The target is an SMc04008-like domain-containing protein from Alphaproteobacteria. Its binding site is largely helical, combining nonpolar side chains with many charged ones, and the starting design is a 67-residue minibinder with three helices.

Target sequence: MTPEIDDKTAAAAFRRLIKHLQHRTDAQNVDLMGLAGFCRNCLGDWVSEASSGTLDREAARHAVYGMPYAEFKARYQQPATAEQLARMDASVAKNRHREELLDEALDESFPASDPPSMTEPGSKD

Starting design: PPYYRENIQYYYLRDMLERALERVEENPSKPARRRRLRRLLRKFEEEAKEDGQPDEEFVARAKRALQ

Modelled complex:
């Protein structure tokens, strides 16, 4: 039986997650993408979307990084290697395939109108 | 070194956007395909503005596909 995670617990755990990622400045976004198909910018997108757009892209990134994204990028981001990019490309392709399957299912269910906003780059269903 | 080594967000969005555009061009009547293309285009334009590499011909093609 899968336990439920209530909203308060989920919020506390998410805050710990982003704090951990803020501390791990050695963990490059390209490596996160290659490993798991999402990075800090993806988390920013998810925060912005969960806020129904009241947090714009820059504000959401600022919350996830703990600083303006441009500052984090300038201080900690390293140029990606060809190997890192290749792993990211393969990982992103898996995300794209899943998202395309979801889009097809939604279009079959809602052919005359736009469905609820349920699909995201790098998102799960 | 290529630009995408220093701006992986731009490269990642460009790749995803190109695939989304192809899918709309293959079947323009699918609403979720058009919605995904529109969403990715918005994100790409924001990222491209930061680095001054707008890829104007590609953006114009995507906008035509959404009309």
């Amino acid at each position: 039986m899968t336990p439920e995670i209530d909203d308060k617990t989920a919020a506390a755990a998410f805050r710990r997650l982003i704090k951990h990622l803020q501390h791990r400045t050695d963990a490059q976004n390209v490596d996160l993408m290659g490993l798991a198909g999402f990075c800090r910018n993806c988390l920013g997108d998810w925060v912005s979307e969960a806020s129904s757009g009241t947090l714009d892209r820059e504000a959401a990134r600022h919350a996830v990084y703990g600083m303006p994204y441009a500052e984090f990028k300038a201080r900690y981001q390293q140029p990606a290697t060809a190997e890192q990019l290749a792993r990211m490309d393969a990982s992103v392709a898996k995300n794209r395939h899943r998202e395309e399957l979801l889009d097809e299912a939604l279009d079959e269910s809602f052919p005359a109108s736009d469905p609820p906003s349920m699909t995201e780059p790098g998102s799960k269903d | 070194p290529p630009y995408y080594r220093e701006n992986i967000q731009y490269y990642y969005l460009r790749d995803m956007l190109e695939r989304a555009l192809e899918r709309v061009e293959e079947n323009p009547s699918k609403p979720a395909r058009r919605r995904r293309l529109r969403r990715l285009l918005r994100k790409f334009e924001e990222e491209a503005k930061e680095d001054g590499q707008p890829d104007e011909e590609f953006v114009a093609r995507a906008k035509r596909a959404l009309q």

Every structure and every effect on binding described here is computed, and none is measured. Each mutant is built from, and compared with, the best design so far, called the incumbent.

The first mutant combines R33A and R36I in the binder's third helix, where Arg33 forms a salt bridge with target Glu104 and Arg36 with target Glu99. It is expected to be a weaker binder, and it cannot be placed reliably on the target. Removing two positive charges opposite an acidic surface is a plausible cause.

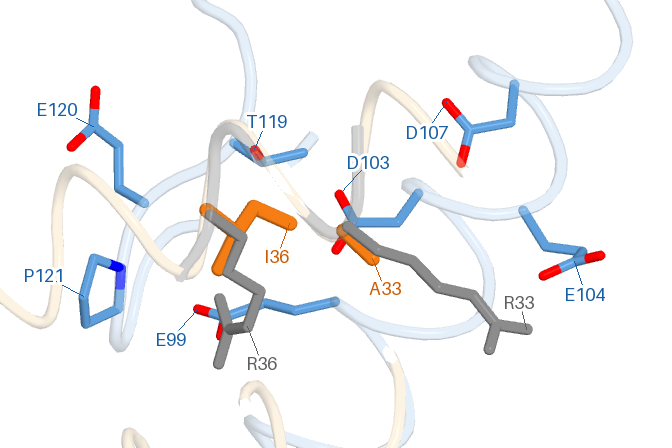
R33A and R36I, overlaid on the earlier pose near target Glu99, Asp103 and Glu104, with old side chains gray, new ones orange and target residues blue. Throughout, dashed lines are the polar contacts of just the one model drawn; the discussion ignores those that don't recur across predictions.

N7W alters a binder loop residue with no persistent contact, and M16L replaces a methionine resting on target Val92. The pair is predicted to be deleterious. The binding mode becomes uncertain, so contacts offer no explanation.

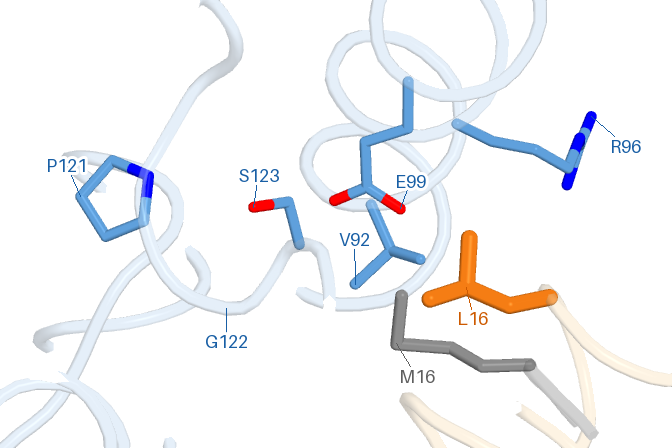
M16L beside target Val92, Arg96 and Glu99.

M16D puts an acid at the same position facing target Val92, while P31E replaces a proline that only grazes target Asp107 and the loop beyond. The effect is predicted to be neutral, and the starting design stays. The binder shifts, and its Asp16 pairs with target Arg96, perhaps making up for the lost nonpolar contact.

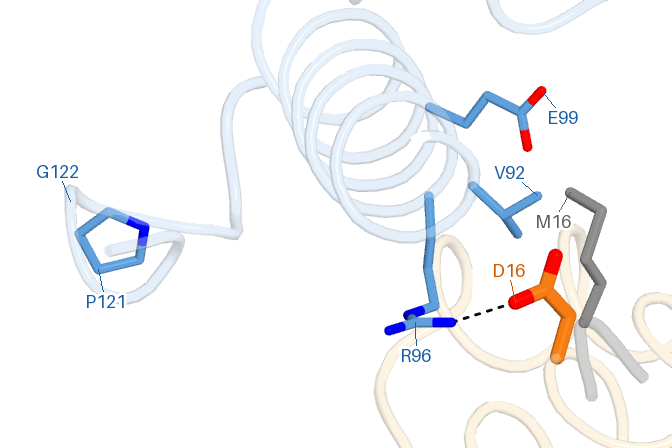
M16D with target Val92 and Arg96.

The next mutant carries E6A, P31T and K43R. Binder Glu6 makes a backbone hydrogen bond to target Gln77, Pro31 is peripheral, and Lys43 pairs with target Asp45 and Glu49. This mutant is inferior by the score. Although arginine preserves the charge at 43, no dependable pose emerges, and the responsible change cannot be identified.

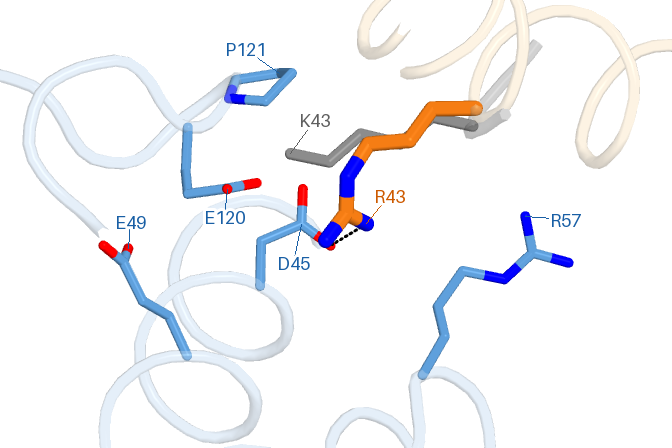
K43R near target Asp45, Glu49 and Arg57.

R5Y and D51Y introduce two tyrosines. Binder Arg5 is hydrogen-bonded to target Ala80, backbone to backbone, and Asp51 just brushes target Lys73. The changes are expected to reduce affinity. The modelled complex is too uncertain to show where either ring goes.

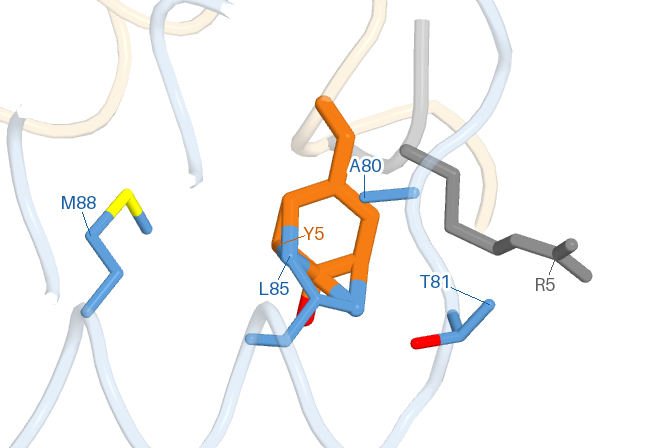
R5Y near target Ala80, Leu85 and Met88.

R36Y, E46D and D51H are tried together. Binder Arg36 pairs with target Glu99, Glu46 pairs with target Arg57, and Asp51 lies at the edge of target Lys73. The result is predicted to be a weaker binder, with no well-defined placement. Removing one salt bridge and shortening the acid of another could both contribute.

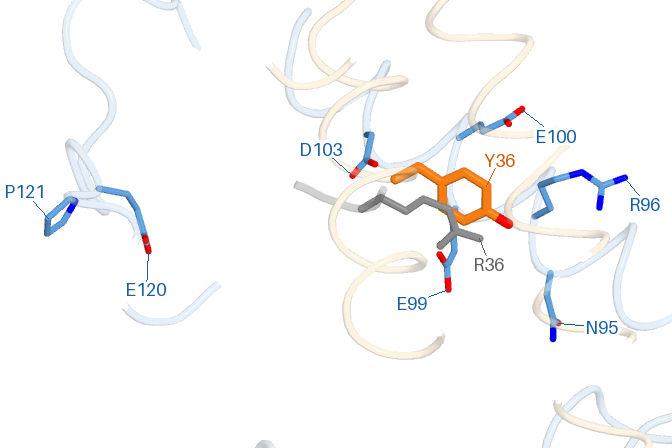
R36Y facing target Glu99, Glu100 and Asp103.

I8P replaces a binder isoleucine nestled against target Asn29, Val30 and Met88, and K30N a loop lysine lying on target Asp107. The combination is predicted to be deleterious, and its pose is unresolved. Proline may cost nonpolar packing and disturb the start of the second helix.

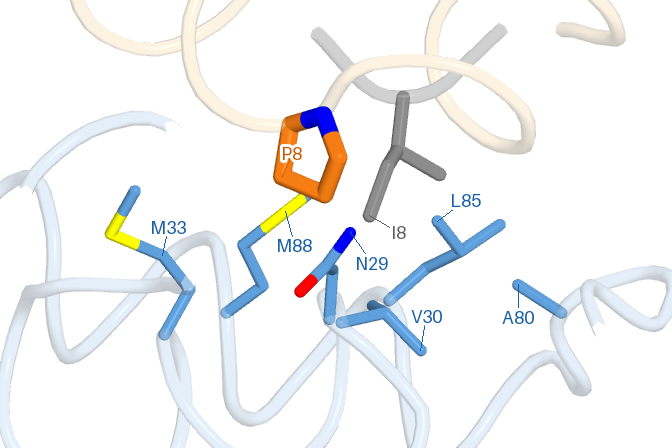
I8P among target Asn29, Val30 and Met88.

E6Y changes the binder residue whose backbone bonds to target Gln77, and R19Y removes an arginine sitting close to the like-charged target Arg96. The score is essentially unchanged, so neither change is kept. Binder Tyr6 retains the backbone bond and reaches target Pro79, while Tyr19 lies against target Arg96 and Glu100. The pose moves, and binder Gln9 loses its hydrogen bond to target Asn41, so gains and losses may cancel.

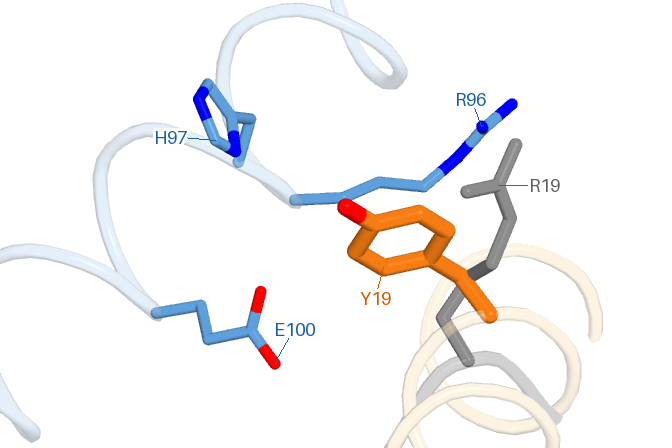
R19Y beside target Arg96 and Glu100.

Another mutant combines E6D, Q9Y and E50L. Binder Glu6 bonds through its backbone to target Gln77, Gln9 hydrogen-bonds to target Asn41, and Glu50 hardly reaches target Arg57. It is expected to be a much stronger binder and becomes the incumbent. The new Tyr9 spreads across target Cys39, Asn41, Cys42 and Asp45, hydrogen-bonding to the last. Binder Asp6 adds a backbone hydrogen bond with target Lys73, and Leu50 settles against target Arg57. The ring probably covers surface that glutamine leaves open, but the three changes share the credit.

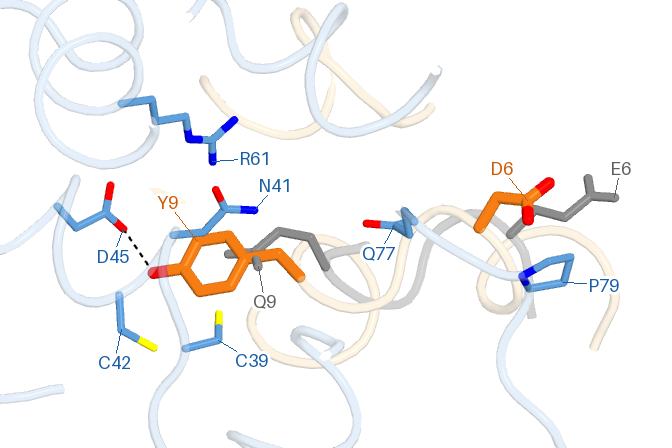
Q9Y and E6D with target Cys39, Asn41, Cys42, Asp45 and Gln77.

On this incumbent, I8E, R23Y and K30R are made together. Binder Ile8 contacts target Asn29, Val30 and Met88, Arg23 pairs with target Asp103 and Glu104, and Lys30 touches target Asp107. The mutant is far inferior by the score. Binder Glu8 hydrogen-bonds to target Gln77 but leaves Val30, and Tyr23 holds no lasting contact. Arg30 gains a salt bridge to target Asp107, which apparently cannot offset a charge in a nonpolar patch and the lost pairing at 23.

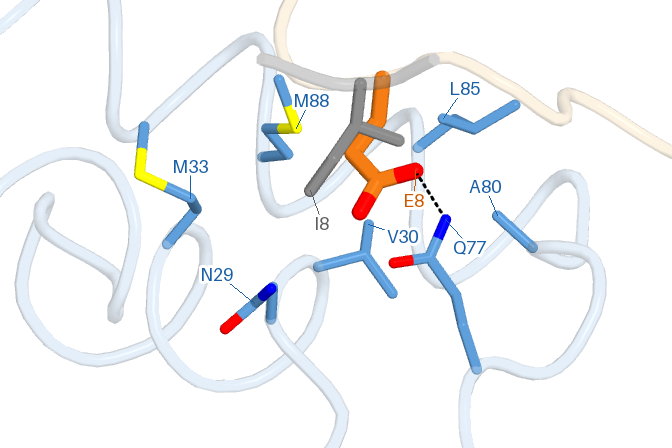
I8E near target Val30, Gln77 and Met88.

N7L, R38A and D51R follow. Binder Asn7 skims target Lys73 and Arg38 has no regular partner, while Asp51 now hydrogen-bonds to target Tyr69 and pairs with Lys73. These changes are expected to reduce affinity. Leu7 and Ala38 make no steady contact, Arg51 brings a positive charge close to target Lys73, and binder Asp6 loses its backbone bonds. The charge reversal is the likeliest cause.

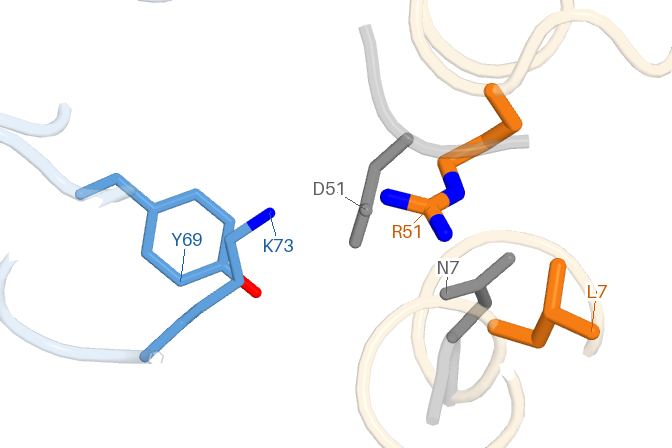
D51R and N7L near target Tyr69 and Lys73.

Y12F removes the hydroxyl from a binder tyrosine that contacts target Met33, Met88 and Val92 and hydrogen-bonds to Asp125. R36Y, made alongside it, replaces an arginine now paired with both Glu99 and Asp103 of the target. The pair is predicted to be strongly deleterious. Phe12 keeps only target Met33 and Val92, and Tyr36 offers a hydrogen bond to Glu99 in place of the salt bridges. Binder Ala32 also loses its hold on target Asp103 and Asp107, suggesting that the third helix loosens without the arginine.

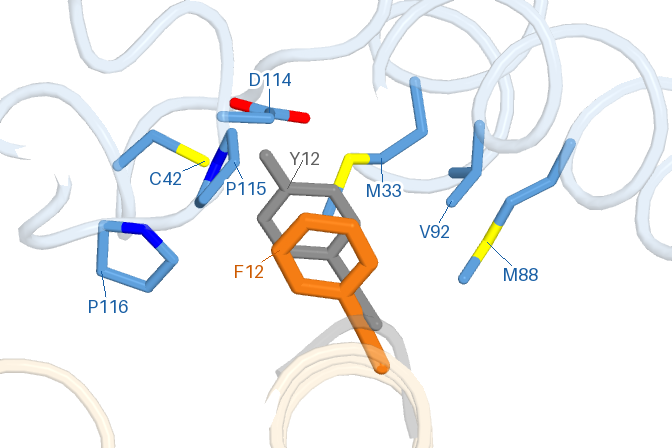
Y12F among target Met33, Met88 and Val92.

D15L and K43M each remove a charge. Binder Asp15 pairs with target Arg96, while Lys43 touches target Asp45, pairs with Glu49 and Asp125, and makes a backbone hydrogen bond to Arg57. The changes are expected to enhance affinity greatly, and both enter the incumbent. Leu15 rests on target Val92, Met43 keeps only the backbone bond, and binder Tyr11 gains packing against target Leu85 and Met88. Broader nonpolar contact along the second helix may outweigh the lost salt bridges, though neither change is tested alone.

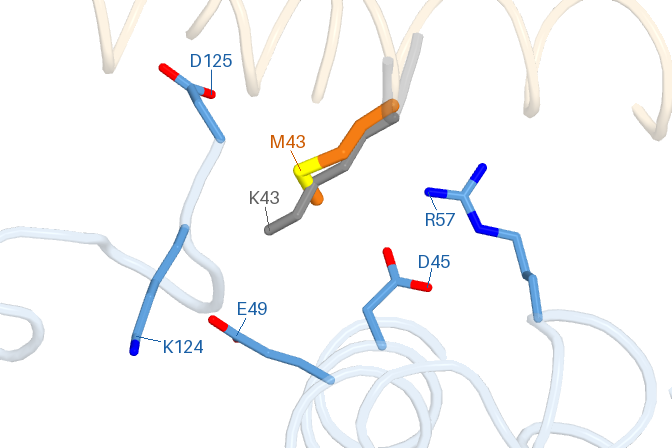
K43M near target Asp45, Glu49 and Arg57.

The next mutant combines Y9H, Y12W and D51E. Binder Tyr9 covers target Cys39, Asn41, Cys42 and Asp45, Tyr12 sits on target Met33, Met88 and Val92, and Asp51 engages target Tyr69 and Lys73. It is expected to be a far weaker binder. His9 keeps the hydrogen bond to Asp45 but no longer packs against it, Trp12 trades Met88 for Cys42, and Glu51 loses Tyr69 and scarcely meets Lys73. Even related side chains seem to fit these positions poorly, although their separate costs are unknown.

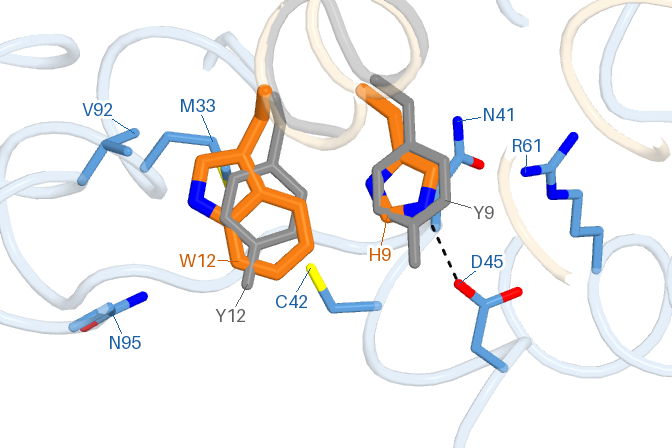
Y9H and Y12W with target Met33, Asn41, Cys42, Asp45 and Val92.

Y9Q returns the binder tyrosine near the target cysteines to glutamine, and M16E replaces a methionine now touching target Val92, Asn95 and Arg96. By the score, this mutant is markedly inferior. Gln9 hydrogen-bonds to target Asp45 but loses both cysteines. Glu16 pairs with target Arg96, while binder Leu15 comes off Val92. Since an acid at 16 is tolerated in the earlier M16D mutant, loss of the ring is the stronger suspect, though the background differs.

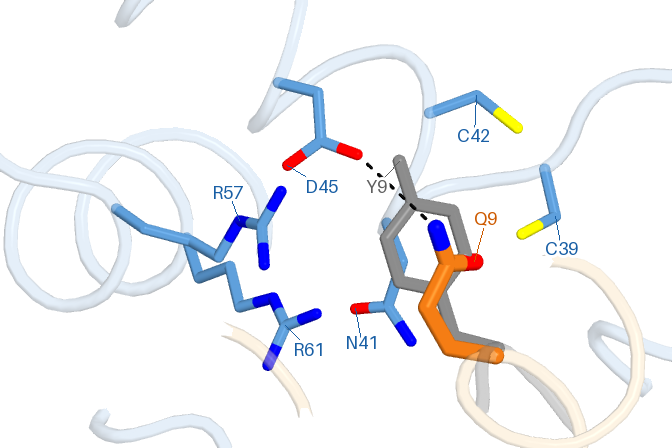
Y9Q beside target Cys39, Asn41, Cys42 and Asp45.

N7R, R36G and R38K are made together. Binder Asn7 only grazes target Lys73, Arg36 bridges target Glu99 and Asp103, and Arg38 lacks a steady partner. A large reduction in affinity is predicted. Positions 7 and 38 remain marginal, whereas Gly36 loses both salt bridges and may destabilize its helix. Every mutant lacking Arg36 fares worse, which points to this residue, although it is never changed alone.

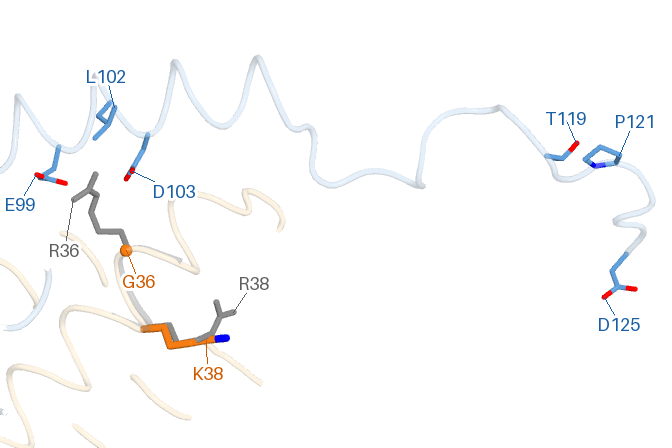
R36G and R38K with target Glu99, Leu102 and Asp103.

The best design overall is the incumbent carrying E6D, Q9Y, D15L, K43M and E50L. It is expected to be a much stronger binder than the start, and its interface is modelled with confidence.

Final design: PPYYRDNIYYYYLRLMLERALERVEENPSKPARRRRLRRLLRMFEEEAKLDGQPDEEFVARAKRALQ

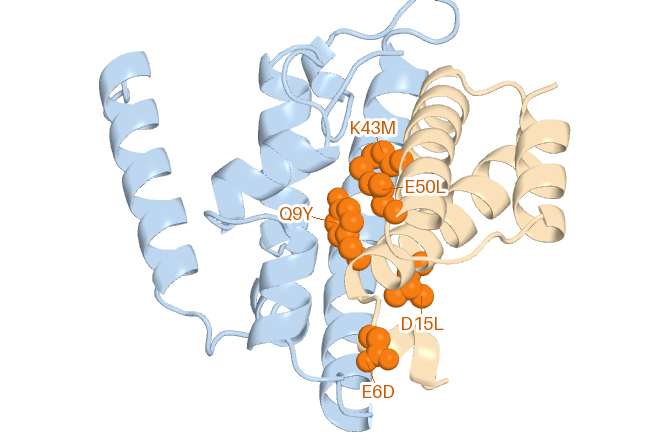
The final complex, with the target pale blue, the binder pale orange and side chains that differ from the start as orange spheres.

For this target, the predictions favor a second helix with nonpolar and aromatic side chains at its center. Binder Ile8, Tyr11, Tyr12, Leu15 and Met16 cover target Val30, Met33, Leu85, Met88 and Val92. At position 9, tyrosine is preferred, spanning target Cys39 and Cys42 while hydrogen-bonding to Asp45.

Around this core, the predictions favor complementary charge. Binder Arg36 and Arg23 face target Glu99, Glu100 and Asp103, binder Glu46 and Glu47 face target Arg57 and Arg61, and the short acid Asp51 meets target Tyr69 and Lys73. The favored design also has Asp6, Met43 and Leu50, and its salt bridges at 15 and 43 appear dispensable. The predictions argue against proline or an acid at 8, replacing the tyrosines at 9 and 12, removing Arg36, and lengthening or reversing the acid at 51. Each of these preferences is inferred from changes made in combination.